Engineer: The target is a MurR/RpiR family transcriptional regulator from Shinella, possibly just one domain of it: MEQPRDLAALKSAIASRLIALSDHHHRIARVAFERPEVIAFGTASSVAALFAVSPSTVIRLTKALGFVRFRDFRTLFREHLRRAAAGRRAIL

The starting nanobody, numbered sequentially along the chain, is: QVQLQESGGGLVQPGGSLRLSCTASESISSLNSVGWYRQISGKERELVARIGIVVPSTDYSDSVKGRFTITRDNTKNTVYLQMNSLKRGDTAVYYCNAALFLRYRFYDIWGQGTQVTVSS

Structure prediction before any mutation:
């Protein structure tokens, strides 16, 4: 499966069941979508501690979502936030 | 700043039980997760158990699965570690840790530790 290009594509793939997630992975993904900064500023370890899961679980979720590395997964979230921040900073 | 206070450590015989408590100075609903770590003498600090406050989840190290149970009491701002079937290898200083994501930063908050000694 190809890596999703942005957060909207990732959400769509999950909603259409192109990506099947366990209930556990679904709960983590939902919080990540509601709070994208957690992923964007995190590591596998810091995210794991925050959600009370093992780092292996975070890596498995990353792969289940179609990403080779956590860094690639994090890039989607950083891009999302960068676009939002550019909108705010245009006022300065 | 949130402070964590551990209690419940002590001396116990092998096969015995203890319950550790970790009480936060502010509501635990402001934290993302709370966990217990231990430092066995001469070794690095290691995870024992962690419970999610925001996302319901638990994580246990393999060495304690089936013997230890982590729980929380929302009304008392307290997280408990019930330790059953204790072994001499469980002797360690046990530390409470809270994880928090706030203002785009990850925070780790540590208690001072409580000694658990398993000895006949």

Analyst: All structures and outcomes here are computed by a structure prediction model, and none reflects measured binding.

Engineer: What does p.Phe101Tyr + p.Phe106Trp do?

Analyst: It is far inferior to the parent sequence by the score, and has no reliable pose. In the binder's CDR3, Phe101 rests on target Glu37, Val38 and Leu50, while Phe106 covers target Val38, Phe41, Gly42, Ser46 and Leu50. An added hydroxyl and a larger ring may not fit this mostly nonpolar patch.

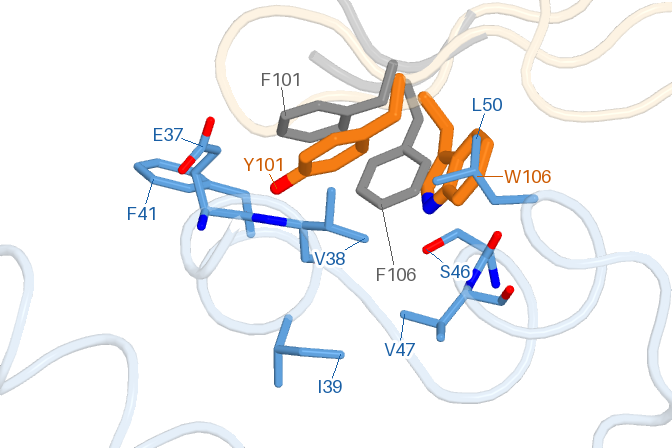
Edits p.Phe101Tyr + p.Phe106Trp are overlaid on the parent's pose near target Val38, Phe41 and Leu50, with old side chains gray, new ones orange and target residues blue. Dashes in these pictures mark polar contacts in a single prediction; the discussion ignores those that don't recur across predictions.

Engineer: And p.Thr58Ile + p.Asp59Ile, in CDR2?

Analyst: The score is about level, so the parent sequence stays. Binder position 58 only grazes target Ala52 either way. Ile59 lies against target Val53 and Ser54 but lacks Asp59's hydrogen bond to the Ser54 backbone. Binder Arg50 gains a bond to the backbone of target Ala49, while binder Ser57 loses one to target Phe51. These trades may cancel.

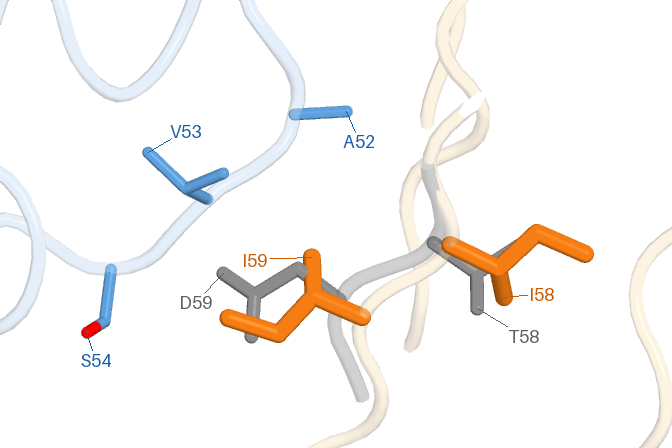
Edits p.Thr58Ile + p.Asp59Ile appear beside target Ala52, Val53 and Ser54.

Engineer: How about p.Gly52Asp + p.Thr58Tyr?

Analyst: By the score it is far inferior, with no dependable placement. Both original residues just brush target Ala52, so their contacts explain little. A charged side chain replacing glycine, or a bulky ring replacing threonine, might crowd CDR2.

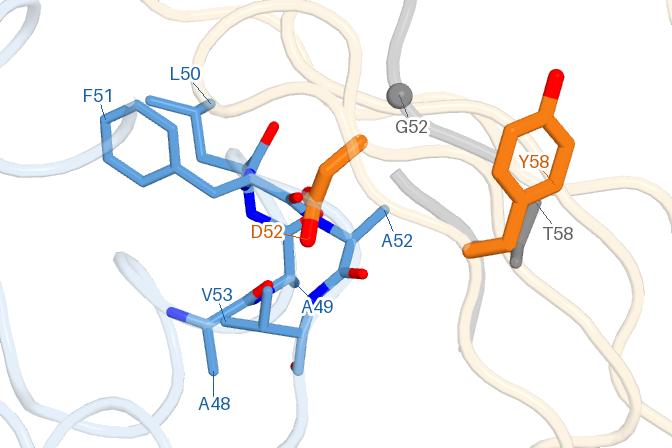
Edits p.Gly52Asp + p.Thr58Tyr are overlaid on the parent's pose near target Phe51, Ala52 and Val53.

Engineer: What about p.Arg50Tyr + p.Ile51Lys + p.Asp59Ile + p.Ala99Phe?

Analyst: This variant is far inferior by the score and cannot be placed with confidence. In the parent sequence, Arg50 leans on target Ala49 and Ala52, Ile51 skims target Ala52, and Ala99 meets target Leu50. Ile59 is tolerated in an earlier variant, so suspicion falls on the two new rings and the lysine, which may disturb that close fit.

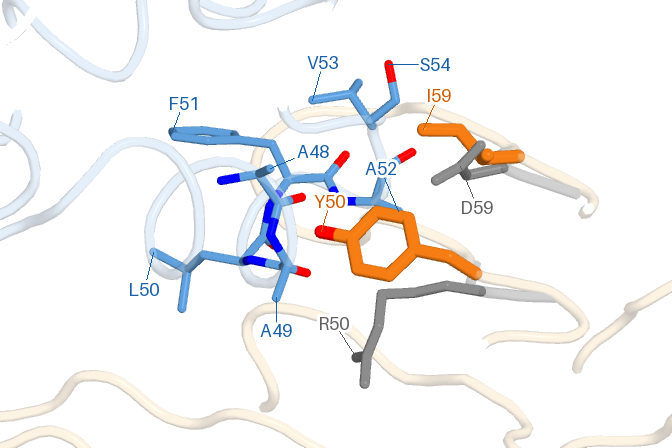
Edits p.Arg50Tyr + p.Asp59Ile are overlaid on the parent's pose along target Ala49 to Ser54.

Engineer: Next is p.Ser57Leu + p.Leu100Phe + p.Phe101Tyr + p.Phe106Lys.

Analyst: The score rates it far inferior, and no convincing complex emerges. Leucine lacks the hydroxyl of binder Ser57, a residue that hydrogen-bonds to the backbone of target Phe51 and Ala52. Lys106 would bring a charge to a largely nonpolar site. The other edits alter two binder residues next to target Leu50, and the blame cannot be divided.

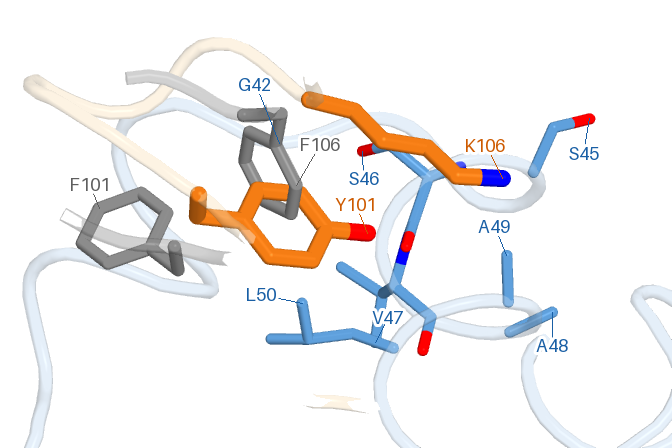
Edits p.Phe101Tyr + p.Phe106Lys are overlaid on the parent's pose near target Gly42, Ser46 and Leu50.

Engineer: How does p.Ser29Asp + p.Pro56Gly + p.Thr58Ile + p.Tyr104Phe fare?

Analyst: It roughly ties by the score and is not kept. Binder Phe104 contacts target Glu37 and Phe41 just as tyrosine does, suggesting the hydroxyl is dispensable. The rest are peripheral: position 29 has no lasting contact, Gly56 gives up a faint touch on target Arg27, and Ile58 still grazes target Ala52.

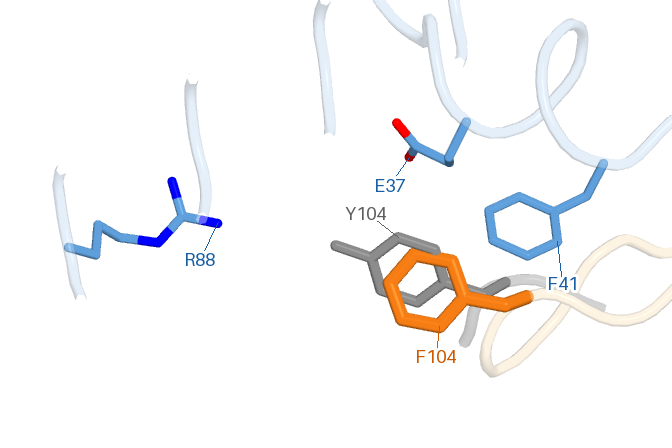
Edit p.Tyr104Phe is shown with target Glu37, Phe41 and Arg88.

Engineer: What happens with p.Ser33Tyr + p.Ala99Ser?

Analyst: It comes out far inferior by the score, its pose uncertain. Ser33, in the binder's CDR1, hydrogen-bonds to the backbone of target Ala49, and tyrosine is probably too long to do the same. Ser99 would also set a polar group against target Leu50, where alanine offers a methyl.

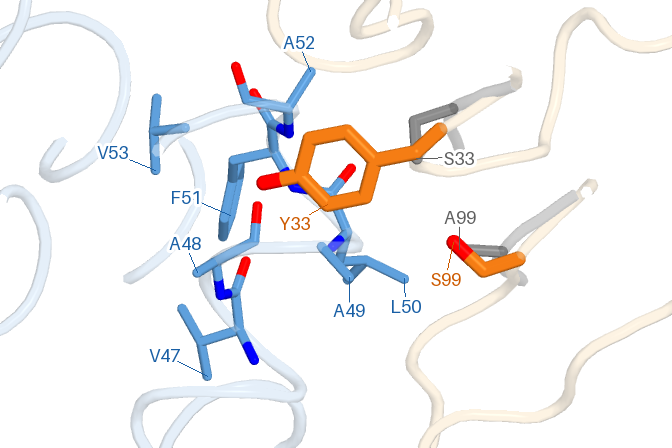
Edits p.Ser33Tyr + p.Ala99Ser are overlaid on the parent's pose near target Ala49 and Leu50.

Engineer: And p.Asn32Asp + p.Phe106His?

Analyst: This one is superior by the score and becomes the parent sequence. Binder Asp32 keeps asparagine's contact with target Leu50 and adds a salt bridge to target Arg35. Binder His106 gives up phenylalanine's packing on target Phe41 and Leu50, but retains Val38, Gly42 and Ser46 and reaches Val47. It also hydrogen-bonds to target Ser46 and the Val38 backbone. A compact ring with polar nitrogens seems to suit this site, though either edit could supply the gain.

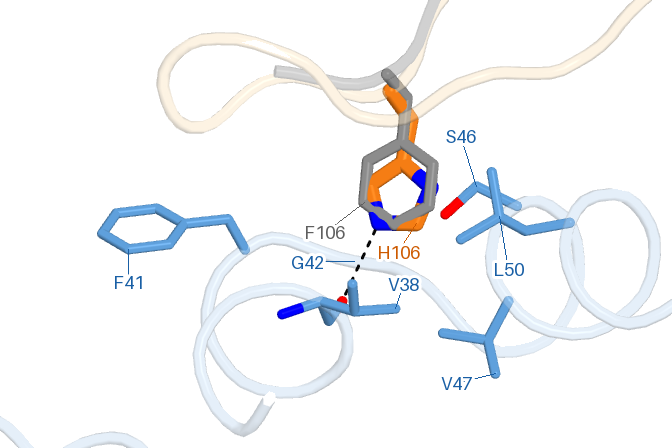
Edit p.Phe106His is shown among target Val38, Gly42, Ser46 and Val47.

Engineer: From there, what does p.Asp32Glu + p.Arg50Ile + p.Ser57Gly + p.Tyr104Asp give?

Analyst: A variant far inferior by the score, with a shifted pose. Glu32 still pairs with target Arg35 but sits near the like charge of target Glu37. Ile50 and Gly57 leave target Ala52 for Phe41, which Gly57 hardly reaches, and Asp104 loses steady contact. Binder Phe101 picks up target Arg35, but binder Val55 leaves target Val31 and Phe51, and binder Ala99 leaves target Leu50. Losing several anchors together may let the nanobody slide.

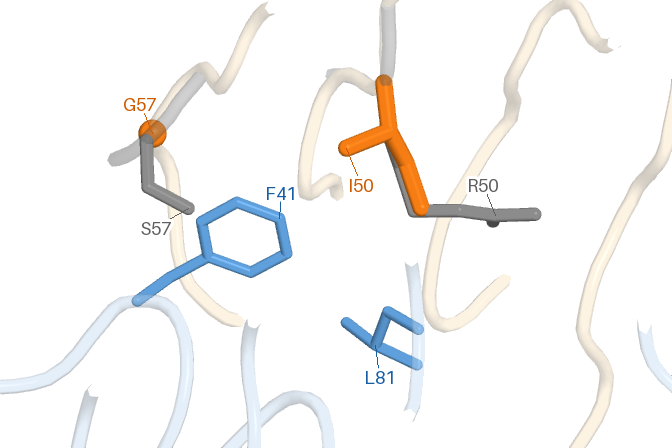
Edits p.Arg50Ile + p.Ser57Gly are shown near target Phe41 and Leu81, with the parent overlaid on the variant's pose.

Engineer: What about p.Ser57Gly + p.Tyr104Glu?

Analyst: By the score, it is inferior. Gly57 loses serine's hydrogen bonds to the backbone of target Phe51 and Ala52, keeping only a light touch on Ala52. Glu104 still meets target Phe41 but no longer Glu37, whose negative charge may repel it.

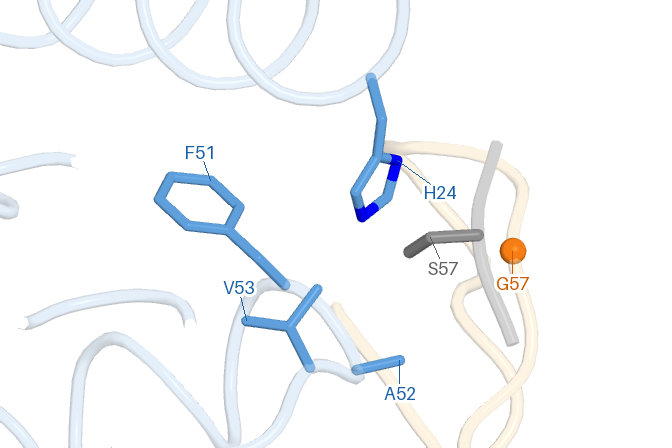
Edit p.Ser57Gly appears beside target Phe51 and Ala52.

Engineer: Now p.Val55Gly + p.Ala99Val + p.His106Tyr + p.Asp108Gln.

Analyst: The score marks it far inferior, and the pose is unreliable. Glycine removes the side chain that binder Val55 presses against target Val31 and Phe51. Val99 adds bulk beside target Leu50, and Tyr106 may be too long to reproduce histidine's hydrogen bonds. Binder Asp108 has no stable contact to lose.

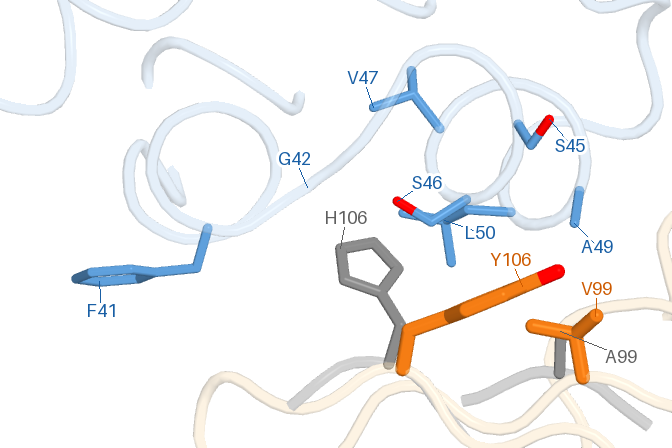
Edits p.Ala99Val + p.His106Tyr are shown near target Gly42, Ser46 and Leu50.

Engineer: How does p.Asp32Trp + p.Arg50Phe + p.Gly52Thr + p.His106Val compare?

Analyst: It is far inferior by the score, without a credible pose. Trp32 cannot form the salt bridge to target Arg35, and the side chain of Val106 cannot hydrogen-bond to target Ser46. Phe50 and Thr52 also reshape the binder next to target Ala52, so several causes are plausible.

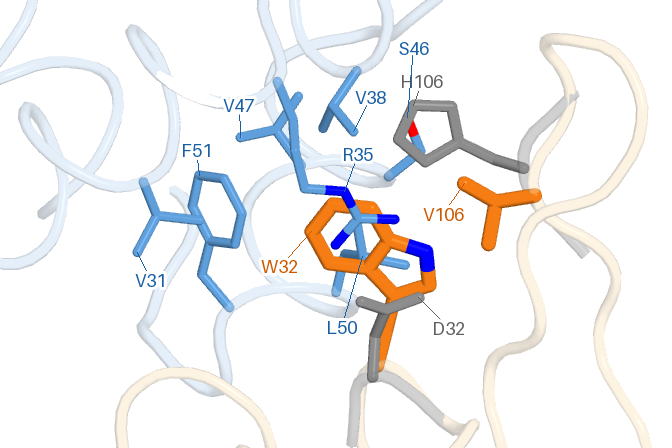
Edits p.Asp32Trp + p.His106Val are overlaid on the parent's pose near target Arg35, Val38 and Ser46.

Engineer: And p.Ile51Glu + p.Phe101Trp?

Analyst: That pair scores as far inferior, with no settled placement. Binder Phe101 now nestles among target Glu37, Val38, Phe41 and Leu50, where tryptophan may be too large. Binder Ile51 scarcely meets target Ala52, but this position usually faces a nanobody's core, so a charge could unsettle the fold.

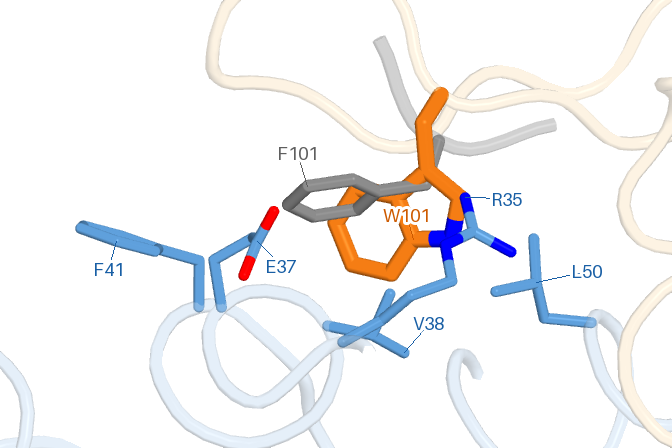
Edit p.Phe101Trp is overlaid on the parent's pose among target Glu37, Val38, Phe41 and Leu50.

Engineer: What comes of p.Asp32Leu + p.Ser57Thr + p.Asp59Thr + p.His106Met?

Analyst: By the score the result is far inferior, and no pose is trustworthy. Leu32 forfeits the charge facing target Arg35, and Met106 lacks the ring nitrogens facing target Val38 and Ser46. The threonines add branching where the binder hydrogen-bonds to the backbone of target Phe51, Ala52 and Ser54. Together these edits may dismantle much of the polar network.

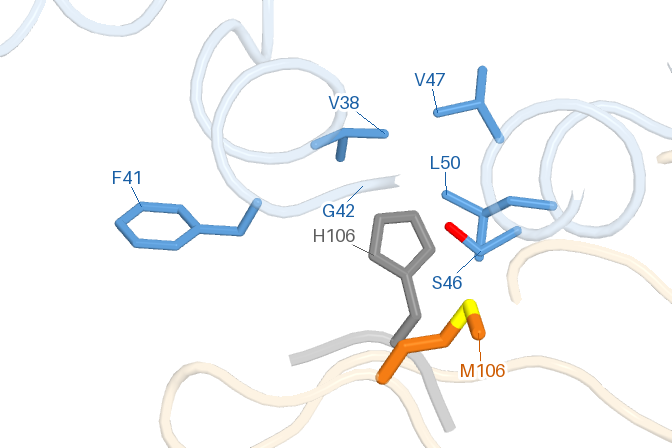
Edit p.His106Met is overlaid on the parent's pose near target Val38, Gly42 and Ser46.

Engineer: What about p.Val54Tyr + p.Asp59Trp?

Analyst: The score finds it inferior. Binder Tyr54 packs against target Val31 and Arg35, where valine only brushes Arg35. Trp59 keeps contact with target Val53 and Ser54 but loses the bond to the Ser54 backbone, and binder Ser57 loses its bond to target Ala52. Ile59 lacks the Ser54 bond too, in a variant that ties, so the added bulk may be the problem, perhaps by displacing CDR2.

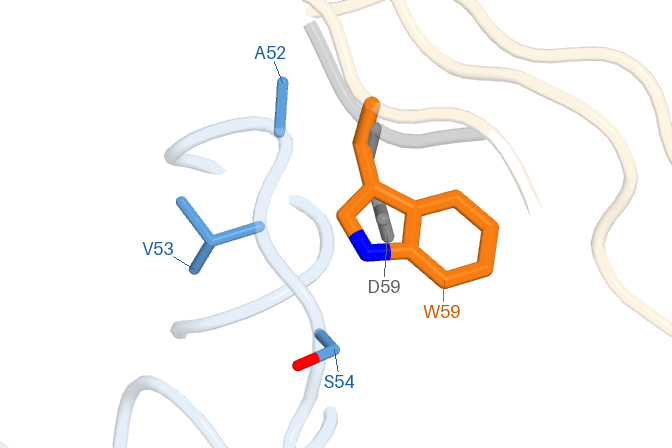
Edit p.Asp59Trp is shown beside target Ala52, Val53 and Ser54.

Engineer: And p.Tyr104Glu + p.His106Thr?

Analyst: It is far inferior by the score and has no clear pose. Binder Glu104 again replaces a ring with an acid near target Glu37. Thr106 is polar but probably too short to span target Val38, Gly42, Ser46 and Val47 as histidine does.

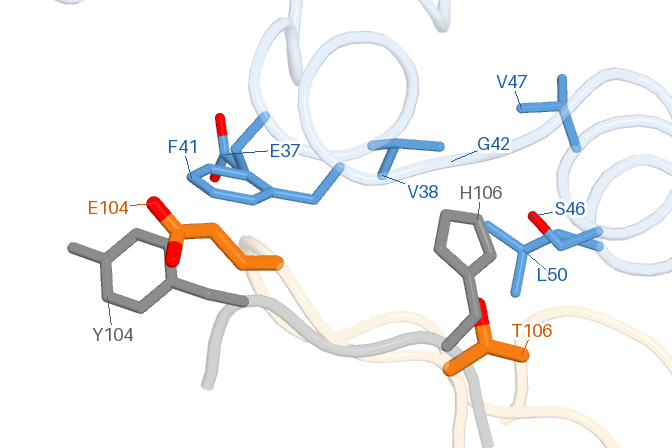
Edits p.Tyr104Glu + p.His106Thr are overlaid on the parent's pose near target Glu37, Phe41 and Ser46.

Engineer: What does p.Val55Ile + p.Pro56Asp + p.Leu100Val + p.Tyr107Gln do?

Analyst: It is superior by the score, and all these edits carry forward. Binder Ile55 keeps target Val31 and Phe51 and extends to Ile28, plausibly filling that hydrophobic patch better. Asp56 gives up proline's packing on target Arg27, and binder Asp59 loses its bond to the backbone of target Ser54. Val100, like leucine, only grazes target Leu50, and position 107 still has no steady contact. Ile55 is the most visible explanation, but no variant isolates it.

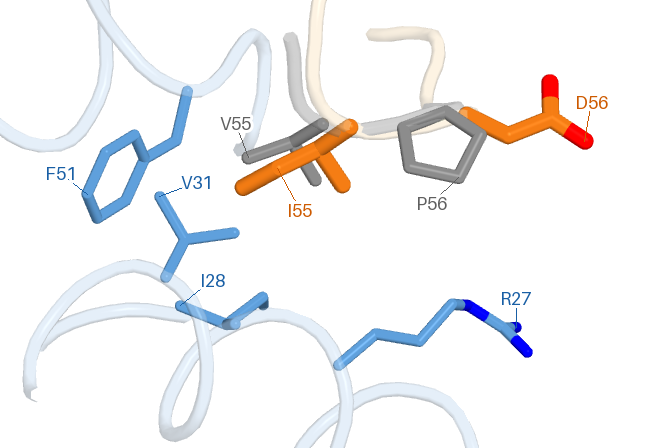
Edits p.Val55Ile + p.Pro56Asp are shown near target Arg27, Ile28, Val31 and Phe51.

Engineer: Which design is best overall?

Analyst: The one combining p.Asn32Asp + p.Val55Ile + p.Pro56Asp + p.Leu100Val + p.Phe106His + p.Tyr107Gln. It is far superior to the start by the score, with a confidently predicted interface: QVQLQESGGGLVQPGGSLRLSCTASESISSLDSVGWYRQISGKERELVARIGIVIDSTDYSDSVKGRFTITRDNTKNTVYLQMNSLKRGDTAVYYCNAAVFLRYRHQDIWGQGTQVTVSS

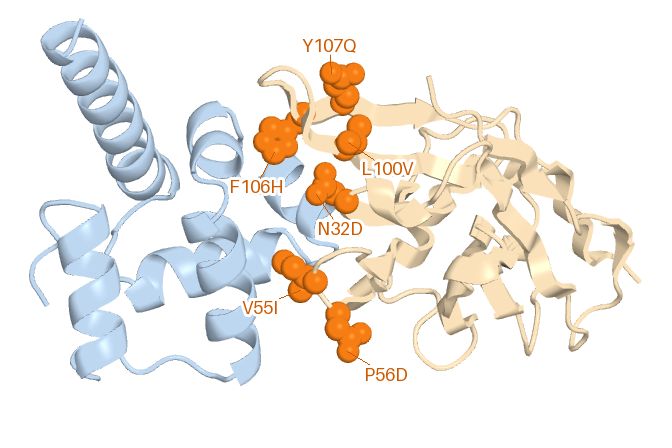
The whole final complex shows the target in pale blue and the binder in pale orange, with side chains that differ from the start as orange spheres.

Engineer: So what does this target want from a binder?

Analyst: The predictions favor close-fitting nonpolar contacts supported by well-placed polar groups. On the binder, that means isoleucine at 55 against target Ile28, Val31 and Phe51, alanine at 99 against target Leu50, phenylalanine at 101 over target Val38, Phe41 and Leu50, and an aromatic ring at 104 on target Phe41.

For polar contacts, they favor binder Asp32 opposite target Arg35, and binder His106 bonding to target Ser46 and the Val38 backbone. Small serines at binder positions 33 and 57 hold the target backbone from Ala49 to Ala52, with binder Arg50 packed alongside. Binder position 59, on target Val53 and Ser54, appears to accept aspartate or isoleucine.

The predictions disfavor variants that enlarge binder positions 33, 59, 99 or 101 with bigger rings, put an acid at 104, strip the side chain from 55 or 57, or use anything tried at 106 other than histidine or phenylalanine. Every edit comes in combination, so these preferences remain inferences.